Biochemist: The target is the delta subunit of retinal rod rhodopsin-sensitive cGMP 3',5'-cyclic phosphodiesterase.

Target sequence: MSSVEDRAKEILKGFKLNWMNLRDAETGKVLWQGTEDLSVPGVEHEARVPKKILKCKAVSRELNFSSTEQMEKFRLEQKVFFKGQCLEEWFFEFGFVIPNSTNTWQSLIEAAPESQMMPANVLTGNVIIETKFFDDNLLVSTSRVRLFYV

Starting minibinder: RKKKKEKVVIQRITLNGDDTITIYVEKEEDGNYTFVFFKDGELLPRQEMSPSYLSKALEALEKYAKKKGYTIEKEDGGLVLVLR

Structure prediction before any mutation:
Amino acid sequence: MSSVEDRAKEILKGFKLNWMNLRDAETGKVLWQGTEDLSVPGVEHEARVPKKILKCKAVSRELNFSSTEQMEKFRLEQKVFFKGQCLEEWFFEFGFVIPNSTNTWQSLIEAAPESQMMPANVLTGNVIIETKFFDDNLLVSTSRVRLFYV
Amino acid sequence: RKKKKEKVVIQRITLNGDDTITIYVEKEEDGNYTFVFFKDGELLPRQEMSPSYLSKALEALEKYAKKKGYTIEKEDGGLVLVLR
């Protein structure tokens, strides 16, 4: 017996975020690296990023993930909250995922010019990135990361 | 100095439908396989798996393509030396 909820649990069980890099898209310089699986639901993750990331016009994100399960259309919906207020929402689509694959997914994140107007000392500890992981219309998980600018 | 890593394309799969997807199955020097996807000429993220999963990966791709209504064309290759 398998339900839609059982499929989401199966996908989540077989999914692992192996590592992530954030690079300045203009220079290629690595600004942040992490090997913690920030996709794990049920806990509030924390990430300490350098203040200078706030000055980048665009950030290149490289996600390396493994999946035991096939996905028809792997995608992310991400919301940026400041003190509970949603400031931005982003959408990224990977697409079809071959079962038992390991993949590096590069995404471009463009900052609005207004992001340069809030200083790091106001943002730090007050920004939550909420990520919803989908296979097409099936919600697989929701994870949350609190950002500290250091 | 670059380590010479020659890629061997062992198969080319073309999925024809509303769009065209071309997949090159490449054997890496470490023994893993990489599926390199092009959708209407645009390079998509690569997907890598260990050799023990190649058969299941090909089966999964074929089932997915048929489910989505693609016509599948396969061209098996021998050893193919990829331009550097």

Structural biologist: Every structure and binding effect we discuss is a computed prediction, not a measurement.

Biochemist: The first mutant is L61->A, in the binder's first helix. What happens?

Structural biologist: The modelled interface deteriorates sharply. L61 only grazes the target's F96, yet with alanine no reliable complex is predicted. The leucine may support the helix in a way its target contacts don't reveal.

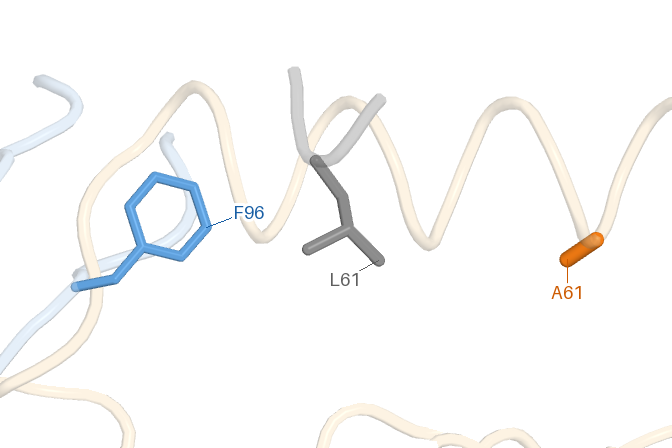
L61->A overlaid on the starting pose near target F96, with the old side chain gray, the new one orange and target residues blue. In every panel, a dashed line is a polar contact in that particular model; the text goes by what most predictions agree on, which may be fewer bonds.

Biochemist: And A57->R, one turn earlier?

Structural biologist: It badly underperforms the starting design in silico. A57 just brushes the target's I98, and arginine leaves the binder without a dependable placement. There is probably too little room for a long, charged side chain.

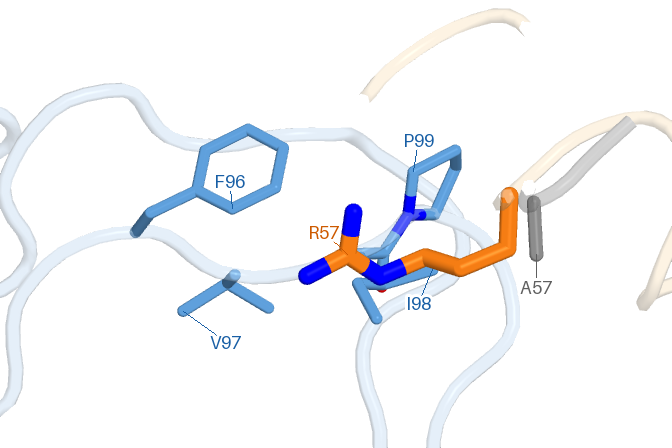
A57->R overlaid on the starting pose, beside target F96, V97, I98 and P99.

Biochemist: What about Y64->W, further along that helix?

Structural biologist: The modelled interface improves, and this becomes the baseline. Like tyrosine, tryptophan rests against the target's E72 and F96, but it also hydrogen-bonds to E72. A broad ring with an NH donor seems to suit this mixed polar and aromatic patch.

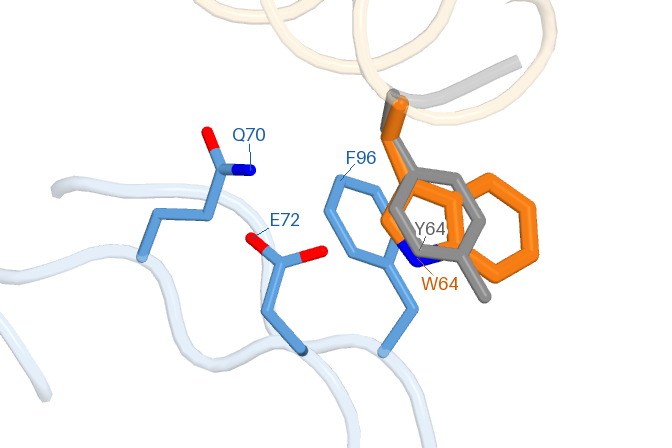
Y64->W with target Q70, E72 and F96.

Biochemist: How does R46->T fare, in the binder's fourth strand?

Structural biologist: It is about level by the score, so R46 stays. Either residue only skims the target's N103 and T104, which suggests the side chain contributes little.

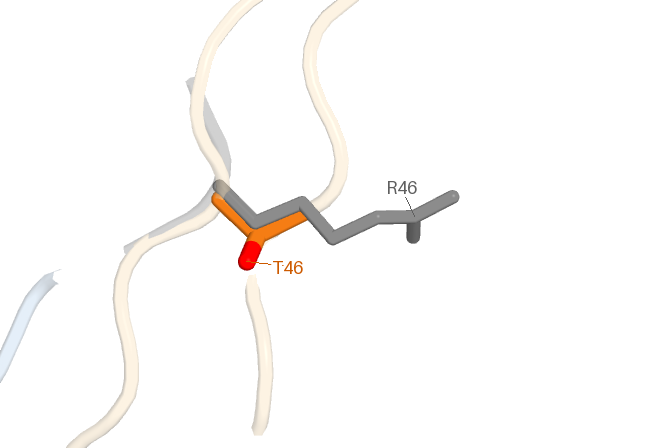
R46->T, with no target residue close enough to be drawn.

Biochemist: And M49->V, on the same strand?

Structural biologist: This mutant outperforms the baseline in silico and replaces it. Methionine lies against the target's I98, whereas valine meets S101. Compact, beta-branched residues favor strands, so valine may steady this stretch.

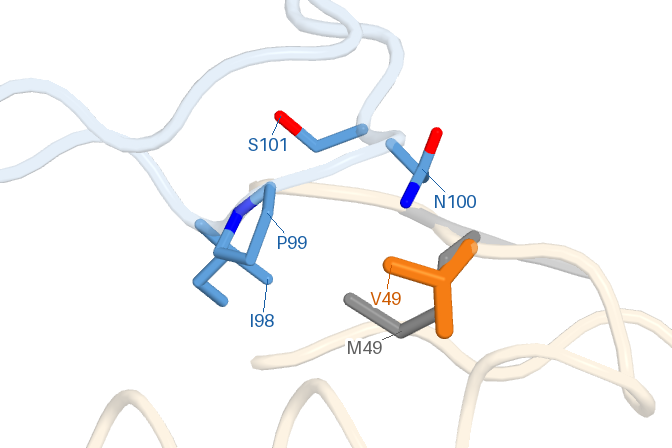
M49->V with target I98, P99, N100 and S101.

Biochemist: What do P45->N, E48->Q, Y53->E and G78->S do together?

Structural biologist: The combination is superior by the score, and all four carry forward. N45 keeps proline's contact with the target's F94 and adds a hydrogen bond to its backbone. Q48 retains the backbone pairing with target T102. E53 touches target N100, as tyrosine did, but also hydrogen-bonds to it. S78 makes no lasting target contact. The binder's R46 also gains a backbone hydrogen bond with target T104. Removing proline may help the strands pair, but no single mutation can be credited.

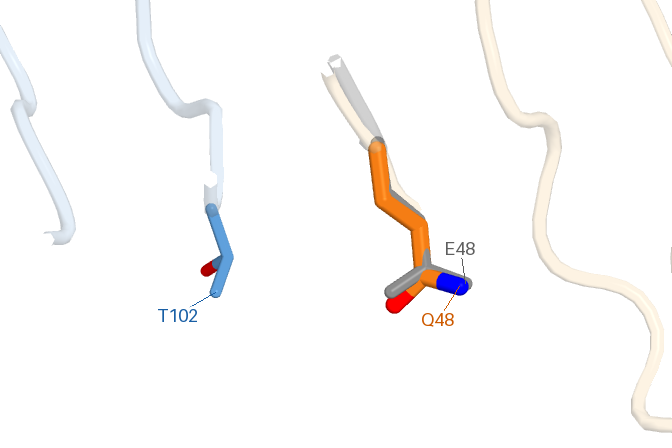
E48->Q with target T102.

Biochemist: Back at binder position 49, what does V49->E do?

Structural biologist: The modelled interface deteriorates, so valine stays. Glutamate touches both I98 and S101 on the target, but the backbone bond from R46 to target T104 disappears. A charge beside the nonpolar I98 is plausibly costly.

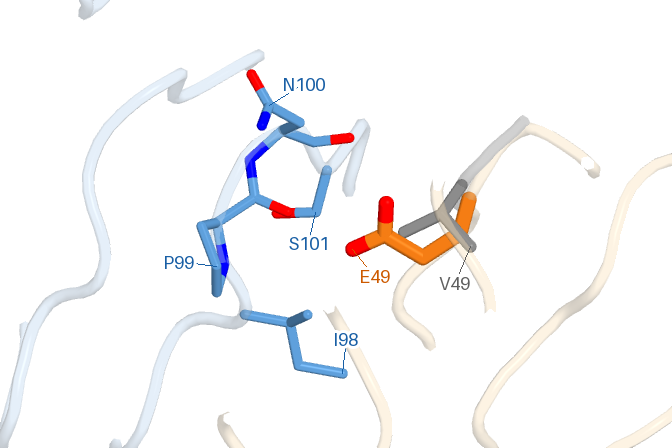
V49->E with target I98, P99, N100 and S101.

Biochemist: And K5->R, near the binder's N-terminus?

Structural biologist: The modelled interface is essentially unchanged, and K5 remains. Neither residue of this conservative loop swap engages the target consistently.

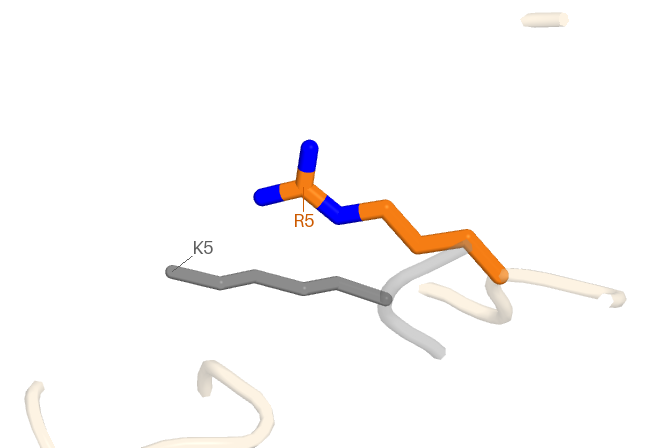
K5->R, with the earlier binder overlaid on the mutant's pose and no target residue near enough to draw.

Biochemist: What about E53->H, in the first helix?

Structural biologist: It ties with the baseline in silico, so E53 is kept. Histidine still leans on the target's N100 but loses the hydrogen bond, and R46 loses its bond to target T104. Neither bond appears indispensable.

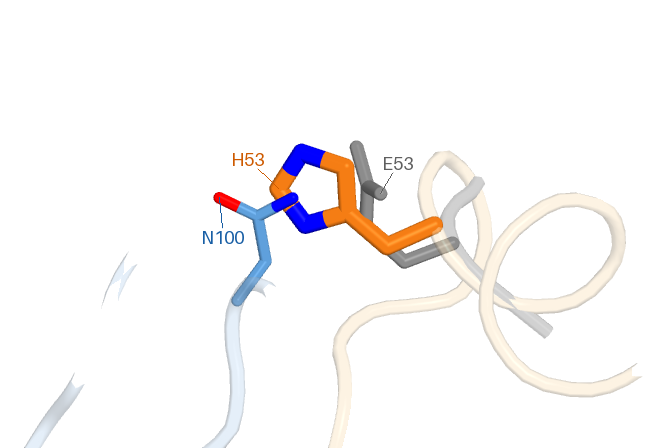
E53->H with target N100.

Biochemist: How does Q47->W do, in the fourth strand?

Structural biologist: It is far inferior by the score. Q47 nestles among the target's F94, I98 and N103 and hydrogen-bonds to the backbone of F96 and I98. With tryptophan, no trustworthy complex emerges. The bulky ring probably cannot fit, and it lacks the amide that can both donate and accept hydrogen bonds.

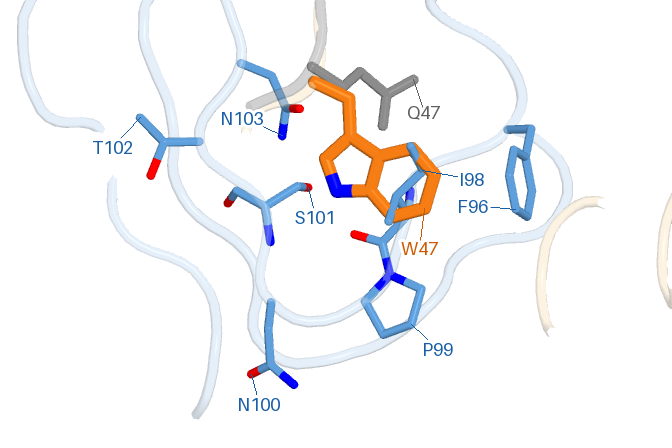
Q47->W overlaid on the baseline pose, with target F96 and I98 through N103.

Biochemist: And Q47->H, Q48->G, A60->L and K67->R together?

Structural biologist: The modelled interface deteriorates severely, leaving no credible binding arrangement. At stake are the Q47 network, Q48's pairing with target T102, A60's fit against target P99 and K67's salt bridge to target E72. Losing Q47 is a natural suspect, but glycine could loosen the strand and leucine could crowd P99.

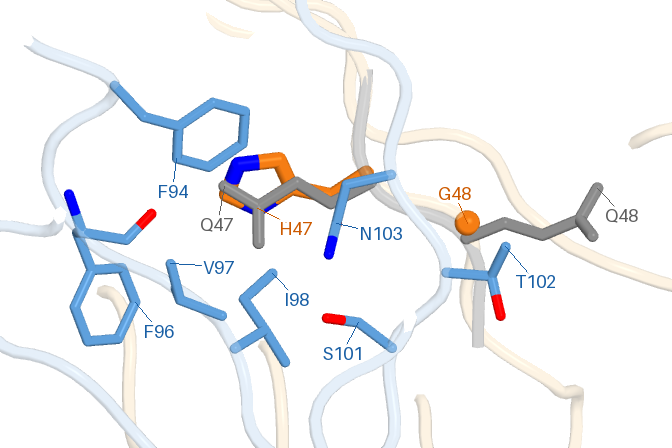
Q47->H and Q48->G, with target residues including F94, F96, I98 and T102.

Biochemist: What comes of L44->V, V49->E, E53->F and K56->E?

Structural biologist: The set underperforms in silico and is dropped. V44 loses a faint contact with target F94, E49 touches target I98 and S101, and F53 contacts target N100 without a hydrogen bond. The previously unengaged position 56 now bonds to N100, and W64 picks up a hydrogen bond to target E72, but R46 loses its bond to T104. V49->E is unfavorable alone, so it may account for the decline.

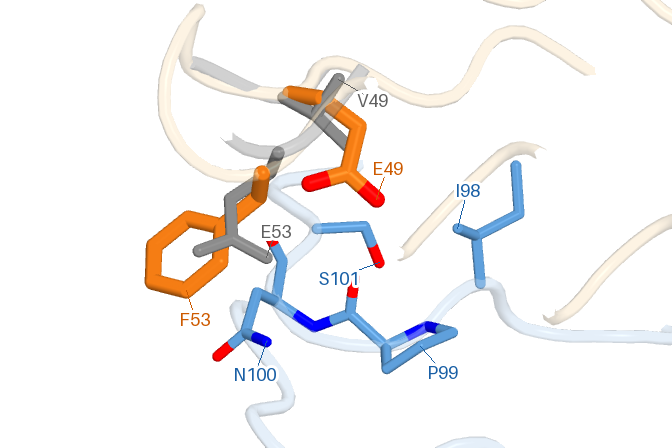
V49->E and E53->F with target I98, P99, N100 and S101.

Biochemist: And L44->V with N45->D, R46->L and K56->H?

Structural biologist: That is inferior by the score, so the baseline holds. V44 again leaves target F94, while L46 keeps the backbone bond to target T104 and H56 reaches target P99. D45 touches F94 but no longer bonds to its backbone, perhaps because aspartate lacks asparagine's side-chain donor. That loss could matter, though it isn't isolated here.

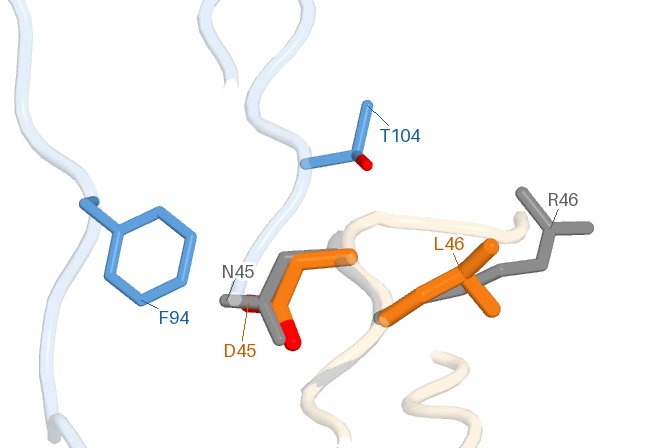
R46->L and N45->D with target F94 and T104.

Biochemist: What does A57->M do in the first helix?

Structural biologist: The mutant underperforms by a wide margin in silico. Methionine presses against the target's I98 and P99, far more contact than alanine makes, but E53 loses its hydrogen bond to target N100. Since arginine also fares badly, size looks like the problem: a long side chain may prop the helix away from the target loop.

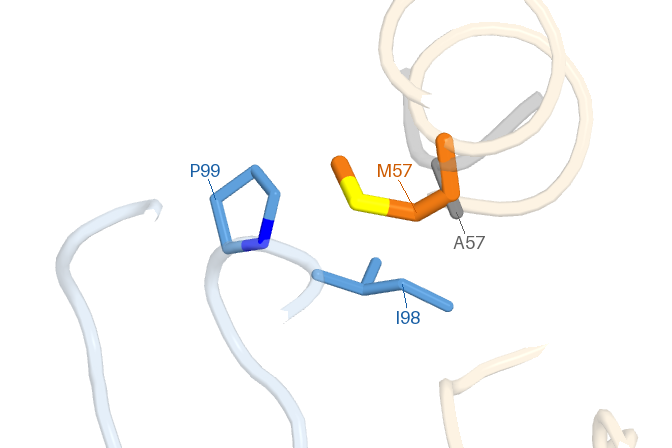
A57->M with target I98 and P99.

Biochemist: How about R46->T, Q48->R, E73->K and R84->N?

Structural biologist: By the score there is little difference, and none is adopted. Binder positions 46 and 48 keep their bonds to target T104 and T102. These run backbone to backbone, which probably explains the tolerance. Positions 73 and 84 have no stable target contact before or after.

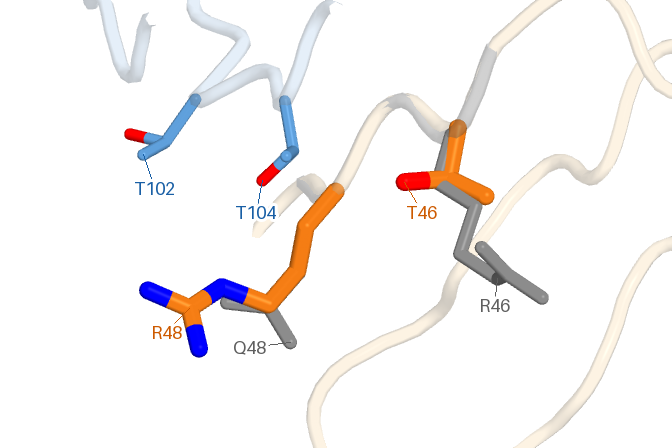
Q48->R and R46->T with target T102 and T104.

Biochemist: And L44->I, in the fourth strand?

Structural biologist: The modelled interface holds steady, and L44 stays. Isoleucine gives up leucine's glancing contact with target F94, apparently at little cost.

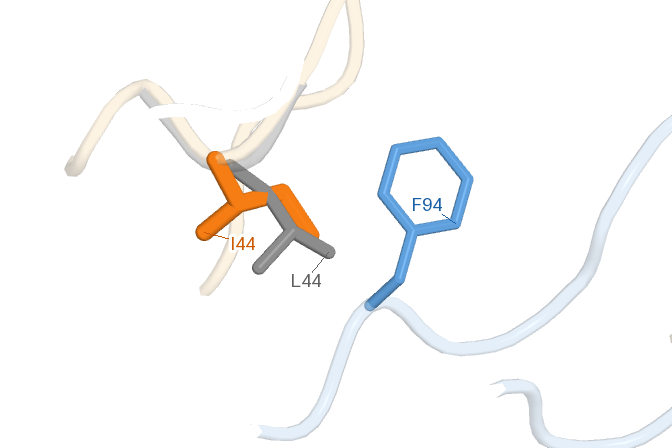
L44->I with target F94.

Biochemist: What happens with N45->Q, Q48->K, E53->L and K67->Y?

Structural biologist: The modelled interface deteriorates, so they are set aside. Q45 and K48 preserve the bonds to the backbone of target F94 and T102. L53 touches target N100 without bonding, R46 loses its bond to target T104, and Y67 abandons the salt bridge with target E72. E53->H loses the same hydrogen bonds harmlessly, so the salt bridge is a likelier cause, though unproven.

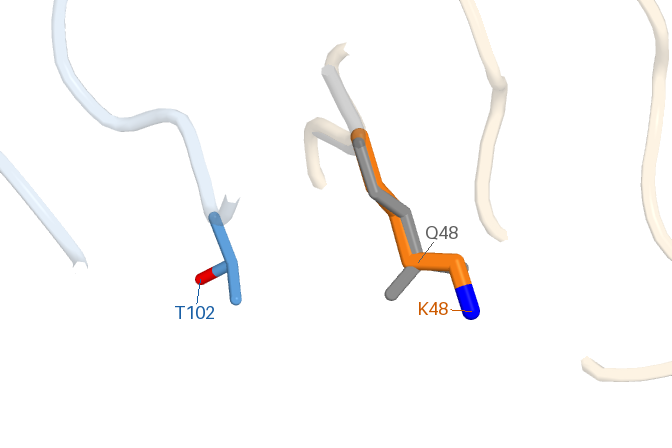
Q48->K with target T102.

Biochemist: And L61->F, in the first helix?

Structural biologist: It is inferior by the score, so leucine remains. In the current baseline, L61 sits firmly against target F96. Phenylalanine does too, but R46's bond to target T104 is lost, which hardly explains the result alone. With alanine also unfavorable, the position seems to need a medium-sized hydrophobic residue.

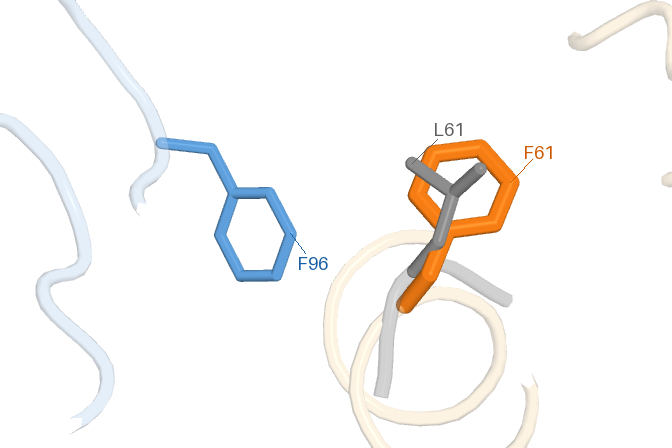
L61->F with target F96.

Biochemist: What about F37->W, in the binder's third strand?

Structural biologist: It performs much like the baseline in silico and isn't kept. Phenylalanine contacts the target's F96 and I98, while tryptophan meets only F96. The larger ring seems tolerated but brings no advantage.

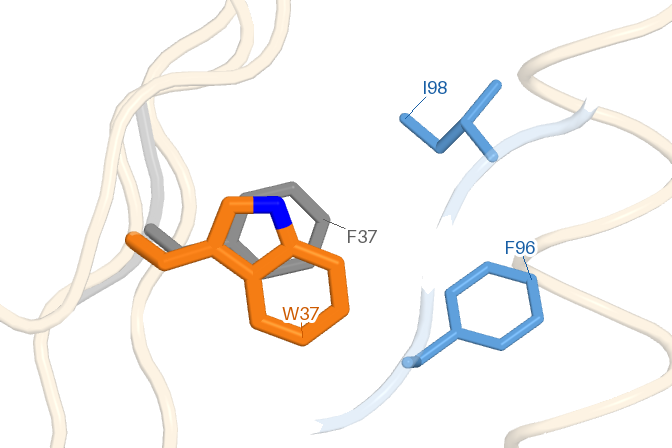
F37->W with target F96 and I98.

Biochemist: Which design comes out best overall?

Structural biologist: The one carrying P45->N, E48->Q, M49->V, Y53->E, Y64->W and G78->S. It is far superior to the start by the score, and its interface is predicted with confidence.

Final sequence: RKKKKEKVVIQRITLNGDDTITIYVEKEEDGNYTFVFFKDGELLNRQQVSPSELSKALEALEKWAKKKGYTIEKEDGSLVLVLR

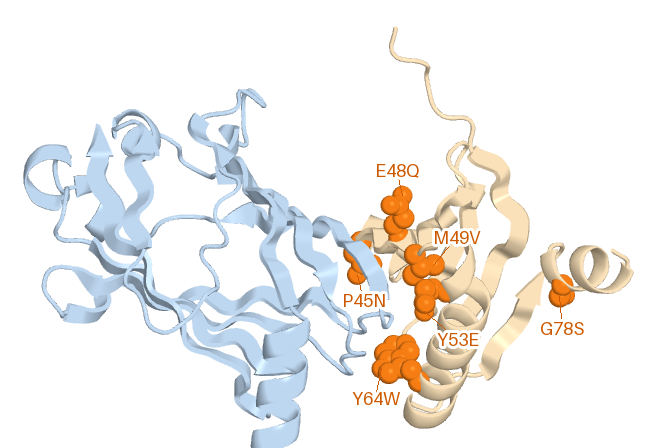
The final complex, with the target pale blue, the binder pale orange and side chains that differ from the start as orange spheres.

Biochemist: So what does this target want from a binder?

Structural biologist: The predictions favor a strand that pairs with the target's T102 and T104, through binder positions 48 and 46, where side chains can vary. Along that strand, they favor glutamine at 47 to bond with the backbone of target F96 and I98, a compact valine at 49, and probably an amide at 45 for the backbone of target F94.

They also favor nonpolar cover for the target's F96, I98 and P99, supplied by the binder's F35, F37, A60 and L61, with a small residue at 57. Near target E72, tryptophan at 64 is preferred, and lysine at 67 supplies a salt bridge. Position 53, facing target N100, accepts glutamate or histidine.

Avoid long side chains at 57, a bulky ring at 47, a negative charge at 49, and shrinking or enlarging L61. In these models, extra contact is no guarantee of a better interface.